The target is a bacterial phosphoribosyltransferase.

Target sequence: MNHKNFEEVIQRFREIDIPETFDMIVAIANGGIVPAGILAQRFGLEVHLLKINWRDTKQQPKYDNPKLLAPIDFEYRGRSILLVEDRVKSGTTLKYAMELLKEAKSIKTFAVNGKADYSLYDEACFIFPWIV

Starting binder sequence: SKKELKEELKENRKLALNIFKLFASTPEDKKEVKKAAKEAKKLDGKGIKKKLKKVAKKVAKGLSKAAKKLFKNFVKLLFKAIDDLIDLIDAADN

All structures and effects described here come from a structure prediction model, and binding has not been measured.

## Design 1: positions 8 and 78

The starting binder, the first baseline, receives E to D at position 8 and L to M at position 78. Its E8 rests against target N53 and L69, and its L78 against target I33. By the model, this design is far less likely to bind, and it is dropped. No reliable placement on the target emerges, so shortening the acid cannot be separated from introducing the flexible methionine.

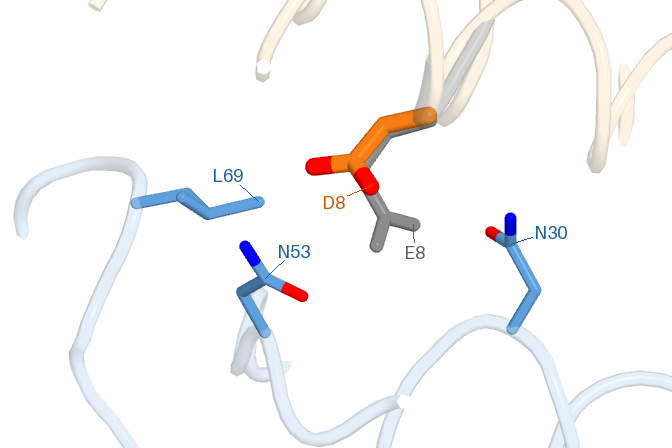
E to D at position 8 is overlaid on the baseline pose, with the old side chain gray, the new one orange, and target N30, N53 and L69 blue. These views use one predicted model apiece and draw its polar contacts as dashes; the text counts only contacts that most of the models share.

## Design 2: positions 8, 12 and 22

The edits are E to K at position 8, N to W at position 12 and L to K at position 22. Binder E8 meets target N53 and L69, N12 hydrogen-bonds to target N30, and L22 lies against target W130. The set is predicted to destabilize the complex severely and is discarded. The binding geometry becomes uncertain; charge reversal, added bulk and a lost hydrophobic contact are all plausible causes.

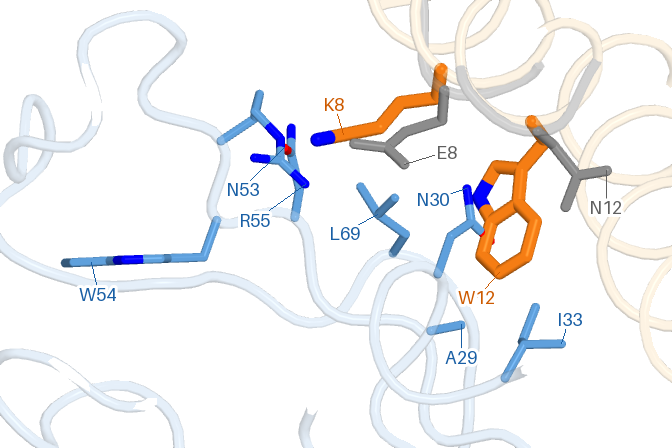
E to K at position 8 and N to W at position 12 are overlaid on the baseline pose near target N30, N53 and L69.

## Design 3: positions 18, 73 and 77

This design combines N to W at position 18, N to Q at position 73 and L to W at position 77. Binder N18 grazes target W130, I131 and V132, N73 grazes target G37 and Q41, and L77 sits against target I33 and V47. A much weaker binder is expected, and the baseline stands. The model cannot place it with confidence, perhaps because one or both tryptophans lack room.

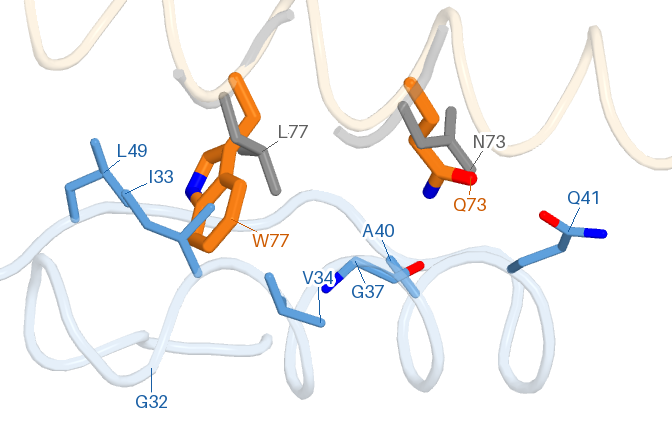
L to W at position 77 and N to Q at position 73 are overlaid on the baseline pose near target I33, G37 and Q41.

## Design 4: positions 12, 51 and 75

N to Y at position 12 comes with K to E at position 51 and V to D at position 75. Of these binder residues, only N12 has a steady partner, target N30. The edits are predicted to diminish binding sharply and are dropped. No dependable complex results. Tyrosine may crowd target N30, or aspartate may disturb the binder's own fourth helix.

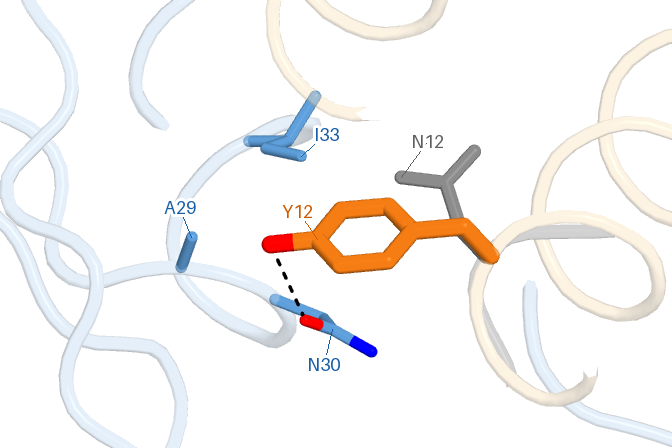
N to Y at position 12 appears beside target A29, N30 and I33.

## Design 5: positions 12 and 69

Here the edits are N to T at position 12 and K to R at position 69. Binder N12 touches and hydrogen-bonds to target N30, while K69 only brushes target Q41. The design is predicted to bind far more tightly and becomes the baseline. T12 keeps the hydrogen bond with less packing, and R69 remains peripheral. A compact hydroxyl side chain may suit target N30 better, although neither edit is tested alone.

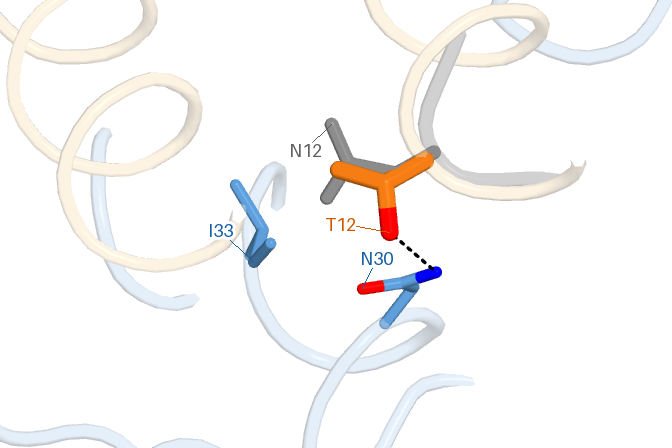
N to T at position 12 is shown with target N30 and I33.

## Design 6: positions 11, 18 and 77

E to Q at position 11 joins N to W at position 18 and L to Y at position 77. Binder E11 skims target N30, N18 now contacts target V132, and L77 meets target I33 and V47. Binding is much less likely, by the model, and the edits are discarded. As in design 3, aromatic rings at 18 and 77 accompany an unreliable placement, suggesting limited space at one or both sites.

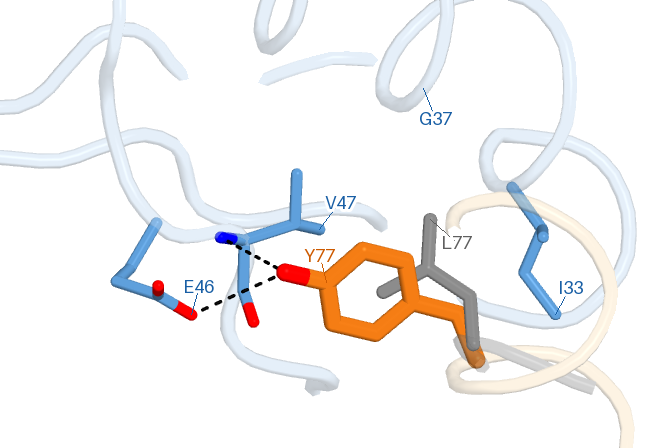
L to Y at position 77 appears with target I33, G37, E46 and V47.

## Design 7: positions 69 and 74

This design carries R to N at position 69 and F to I at position 74. Binder R69 grazes target Q41, and F74 spans target V34, G37 and I38. The pair is predicted to stabilize the complex, and both enter the baseline. N69 remains marginal, I74 rests on target V34, and binder I19 gains contact with target W130. The smaller hydrophobic side chain may let the helices settle differently, though position 69 could also contribute.

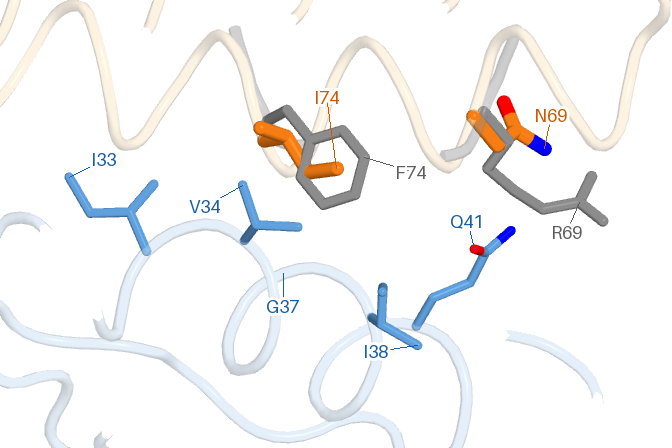
F to I at position 74 and R to N at position 69 are shown with target V34, G37, I38 and Q41.

## Design 8: positions 11 and 74

E to R at position 11 is paired with I to T at position 74. Binder E11 lightly touches target N30 and T57, and I74 lies on target V34. Far weaker binding is predicted, so neither is kept. R11 brushes target D56, T74 still meets target V34, and hydrogen bonds appear elsewhere to target N30 and Q41. The contacts do not explain the loss, but a hydroxyl against valine or the reversed charge could be costly.

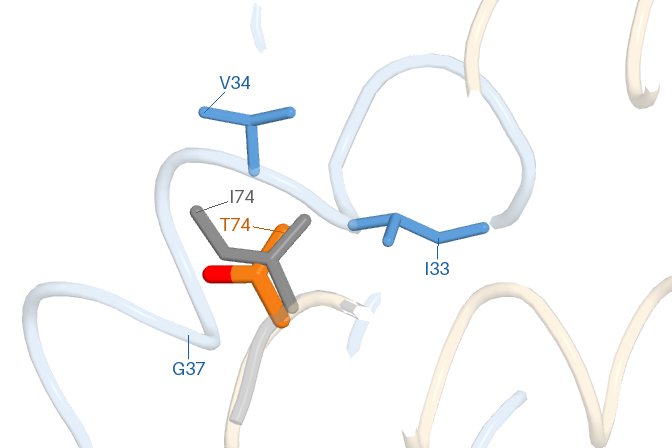
I to T at position 74 appears beside target I33, V34 and G37.

## Design 9: positions 12 and 88

The edits are T to G at position 12, which hydrogen-bonds to target N30, and L to H at position 88, which contacts target A70. The result is expected to be a weaker binder and is set aside. H88 reaches target A70 and P71, but G12 loses the hydrogen bond. That loss and glycine's low helix propensity offer a likely explanation, without excluding a cost from histidine.

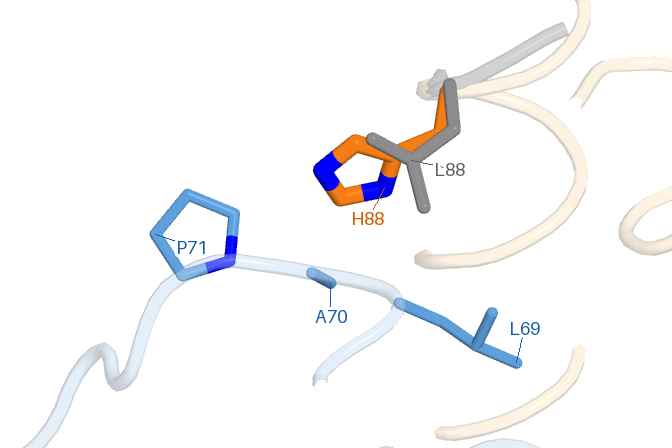
L to H at position 88 is shown with target L69, A70 and P71.

## Design 10: positions 6, 21 and 27

K to L at position 6, K to Y at position 21 and P to D at position 27 all replace residues with no persistent target contact. Predicted binding is essentially unchanged, and the baseline stays. The new side chains also lack steady partners, which probably explains why such different chemistry is tolerated.

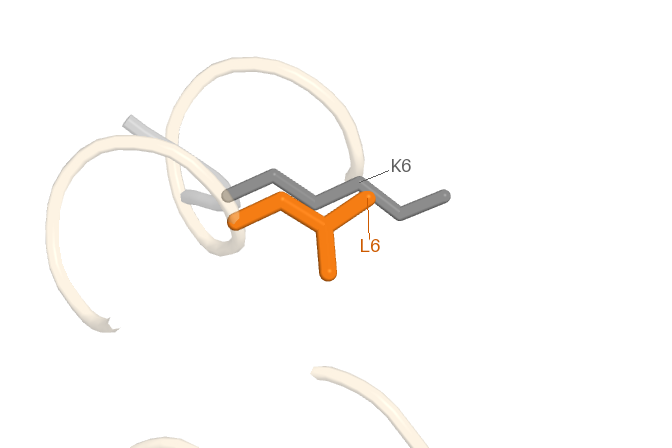
K to L at position 6 is shown with no target residue close enough to draw.

## Design 11: positions 11 and 66

This design has E to D at position 11 and A to P at position 66. Binder E11 skims target N30 and T57, and A66 skims target Q41. By the model, it is about as likely to bind as the baseline, which is retained. D11 only grazes target N30, and P66 target Q41, consistent with both lying at the margin of the interface.

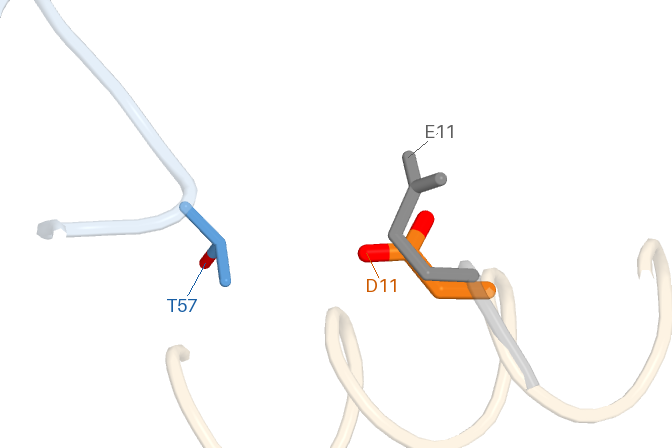
E to D at position 11 appears near target T57.

## Design 12: positions 69 and 70

N to Y at position 69 accompanies L to F at position 70. Binder N69 brushes target Q41, while L70 sits against target I38 and Q41. The edits are predicted to diminish binding and are dropped. Y69 now rests on target Q41, F70 keeps leucine's partners, and binder N73 hydrogen-bonds to the backbone of target G37. Binder I19 loses target W130, however, hinting that the rings shift the overall fit.

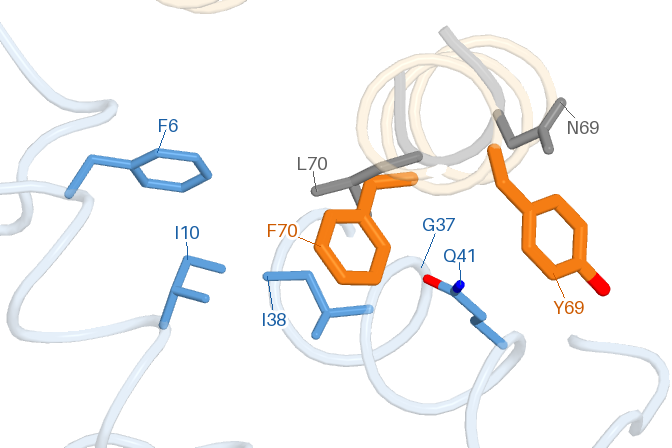
L to F at position 70 and N to Y at position 69 are shown with target G37, I38 and Q41.

## Design 13: positions 8, 18 and 23

The edits are E to D at position 8, N to F at position 18 and F to D at position 23. The old residues contact target L69, V132 and F6, respectively. A large destabilization of the complex is predicted, and the baseline stands. The model finds no trustworthy arrangement. Putting a charge against target F6 is a plausible penalty, though either other edit could matter.

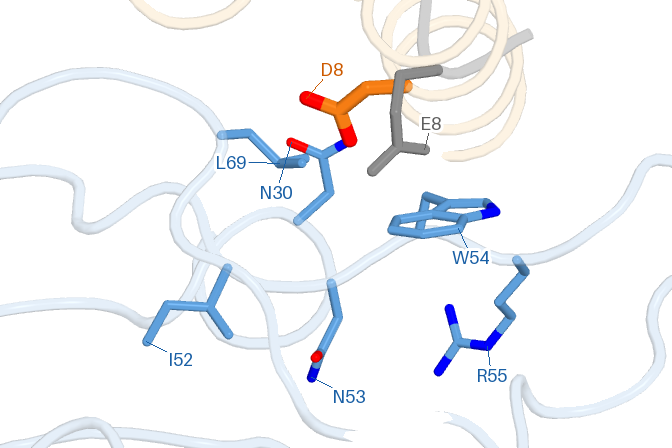
E to D at position 8 appears with target N30, N53 and L69.

## Design 14: positions 15 and 84

L to I at position 15 comes with D to N at position 84. Binder L15 grazes target N30, W130 and I131, while D84 forms a salt bridge with target K51 near the like-charged target D73. The design is predicted to bind much more weakly and is discarded. I15 makes only light contacts, and N84 touches target K51 without the charge pairing. Binder L77 also loses target I33, and binder K80 its bridge to target D73, suggesting that one or both edits loosen the fourth helix's hold.

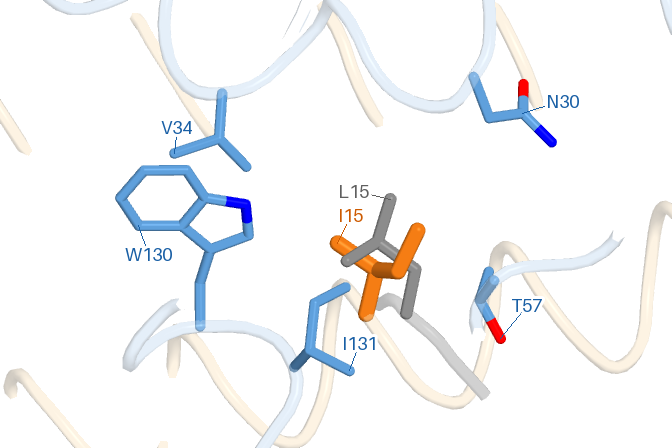
L to I at position 15 is shown with target N30, V34, W130 and I131.

## Design 15: positions 7, 8 and 78

E to D at position 7 and E to D at position 8 join L to H at position 78. Binder E7 has no steady partner, E8 meets target L69, and L78 meets target I33. A far weaker binder is expected, so none is kept. D8 only skims target N30, N53 and L69, and H78 sets a polar ring against target I33. Either could be unfavorable; every design with D8 fares poorly, but always alongside other edits.

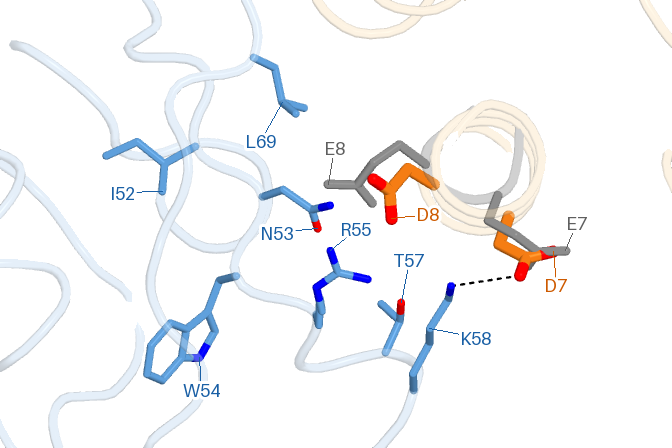
E to D at positions 7 and 8 appears with target N53, T57 and L69.

## Design 16: positions 8, 22 and 81

This design combines E to Y at position 8, L to W at position 22 and A to S at position 81. Binder E8 contacts target L69, L22 contacts target F6 and W130, and A81 brushes target N30, I33 and L49. It is less likely to bind, by the model, and is dropped. Y8 hydrogen-bonds to the target backbone at A29 and N30, W22 adds target V34 and P129, and S81 hydrogen-bonds to target N30 and K51. These gains may distort the fit, since binder I19 loses target W130 and binder D84 its bridge to target K51.

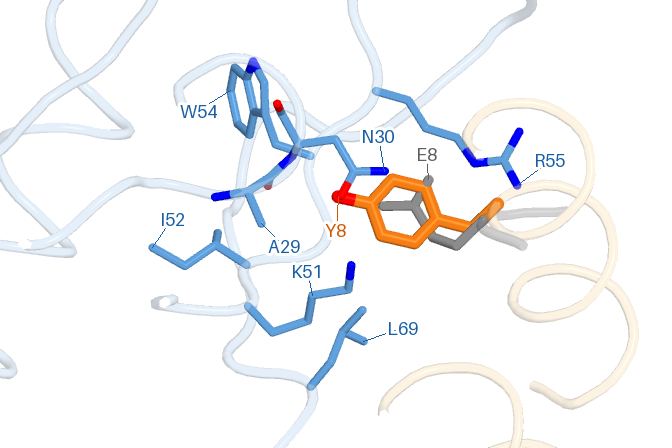
E to Y at position 8 is shown with target A29, N30 and L69.

## Design 17: positions 7 and 66

The edits are E to Q at position 7, which has no lasting contact, and A to E at position 66, which grazes target Q41. The predicted stability of the complex is about the same, and the baseline remains. E66 forms a salt bridge with target R14, and binder L70 gains a backbone hydrogen bond with target Q41. Competition from water may leave such peripheral interactions worth little.

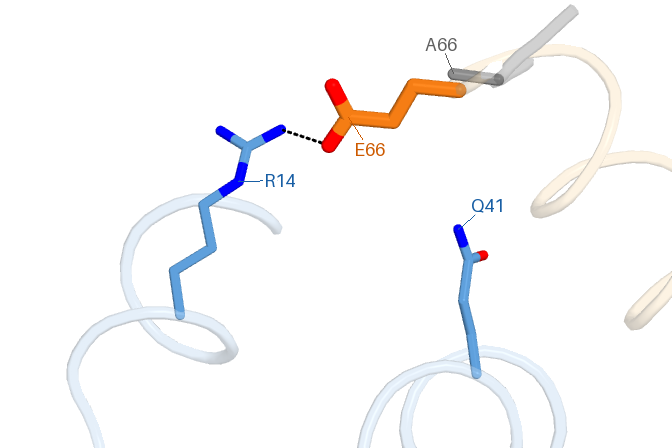
A to E at position 66 appears with target R14 and Q41.

## Design 18: positions 11, 66 and 78

E to D at position 11 and A to P at position 66 return, now with L to A at position 78. Binder E11 skims target N30 and T57, A66 skims target Q41, and L78 lies against target I33. The combination is predicted to boost binding and becomes the baseline. D11 forms a salt bridge with target K62, P66 stays marginal, and A78 scarcely reaches target I33, which binder L15 now contacts. Because design 11 is neutral, alanine makes the difference in this background, perhaps by making room for the first helix to approach.

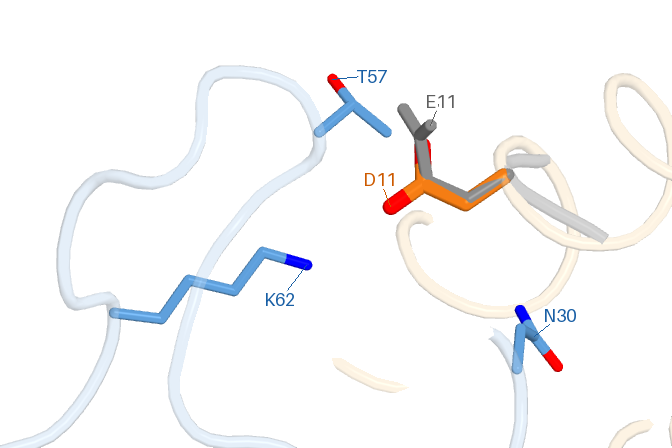
E to D at position 11 is shown with target N30, T57 and K62.

## Design 19: positions 80 and 81

K to E at position 80 is paired with A to Q at position 81. Binder K80 rests on target L49 and forms a salt bridge with target D73, while A81 grazes target N30, I33 and L49. An equally strong binder, or nearly so, is expected, and the edits are not adopted. E80 keeps the packing but loses the bridge, and Q81 contacts target I33, L49 and K51. The effects may cancel, or both may be small.

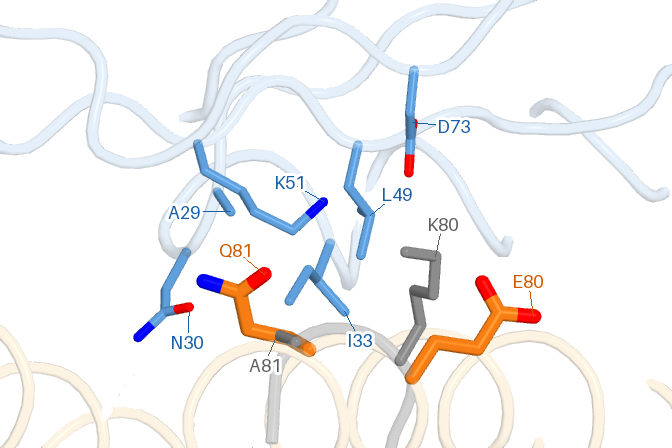
A to Q at position 81 and K to E at position 80 appear with target I33, L49, K51 and D73.

## What the predictions favor

Design 18 is the best overall and is predicted to bind far more tightly than the start, from which it differs by D11, T12, P66, N69, I74 and A78.

Final binder sequence: SKKELKEELKDTRKLALNIFKLFASTPEDKKEVKKAAKEAKKLDGKGIKKKLKKVAKKVAKGLSKPAKNLFKNIVKLAFKAIDDLIDLIDAADN

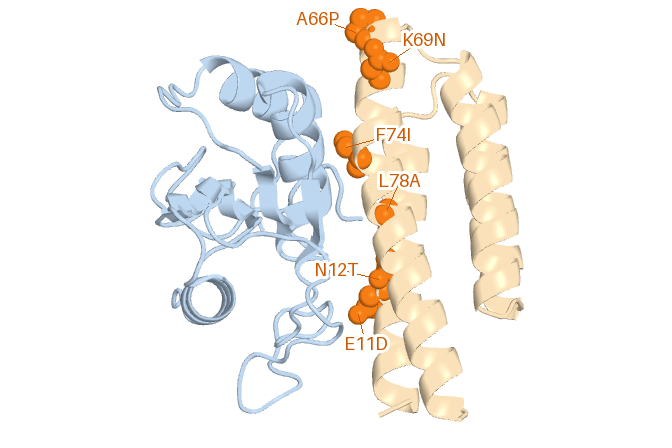
The final complex is shown with the target pale blue, the binder pale orange and the side chains that differ from the start as orange spheres.

The predictions favor a hydrophobic face built from the binder's first and fourth helices. Binder L15, I19, L70, I74 and L77 cover the target helix from I33 to Q41, with L77 also reaching target V47 and L49. Binder L22 and F23 cover the aromatic patch of target F6 and W130, and L88 meets target A70. Medium aliphatic side chains appear to suit positions 70, 74 and 77, and alanine suits 78. Around this core, the favored arrangement has a compact hydrogen-bonding residue at 12 for target N30, glutamate at 8 for target N53, K62 and L69, and acids at 4 and 11 for target K67 and K62.

The features to avoid are less certain, because they come from combined edits. Weaker predicted binding accompanies aromatic rings at binder positions 12, 18, 70 and 77, polar or charged residues at 22, 23, 74 and 78, every replacement tried for E8, glycine at 12, and the joint replacement of L15 and D84. Overall, the predictions favor side chains that fit this surface compactly over larger ones that simply add contacts.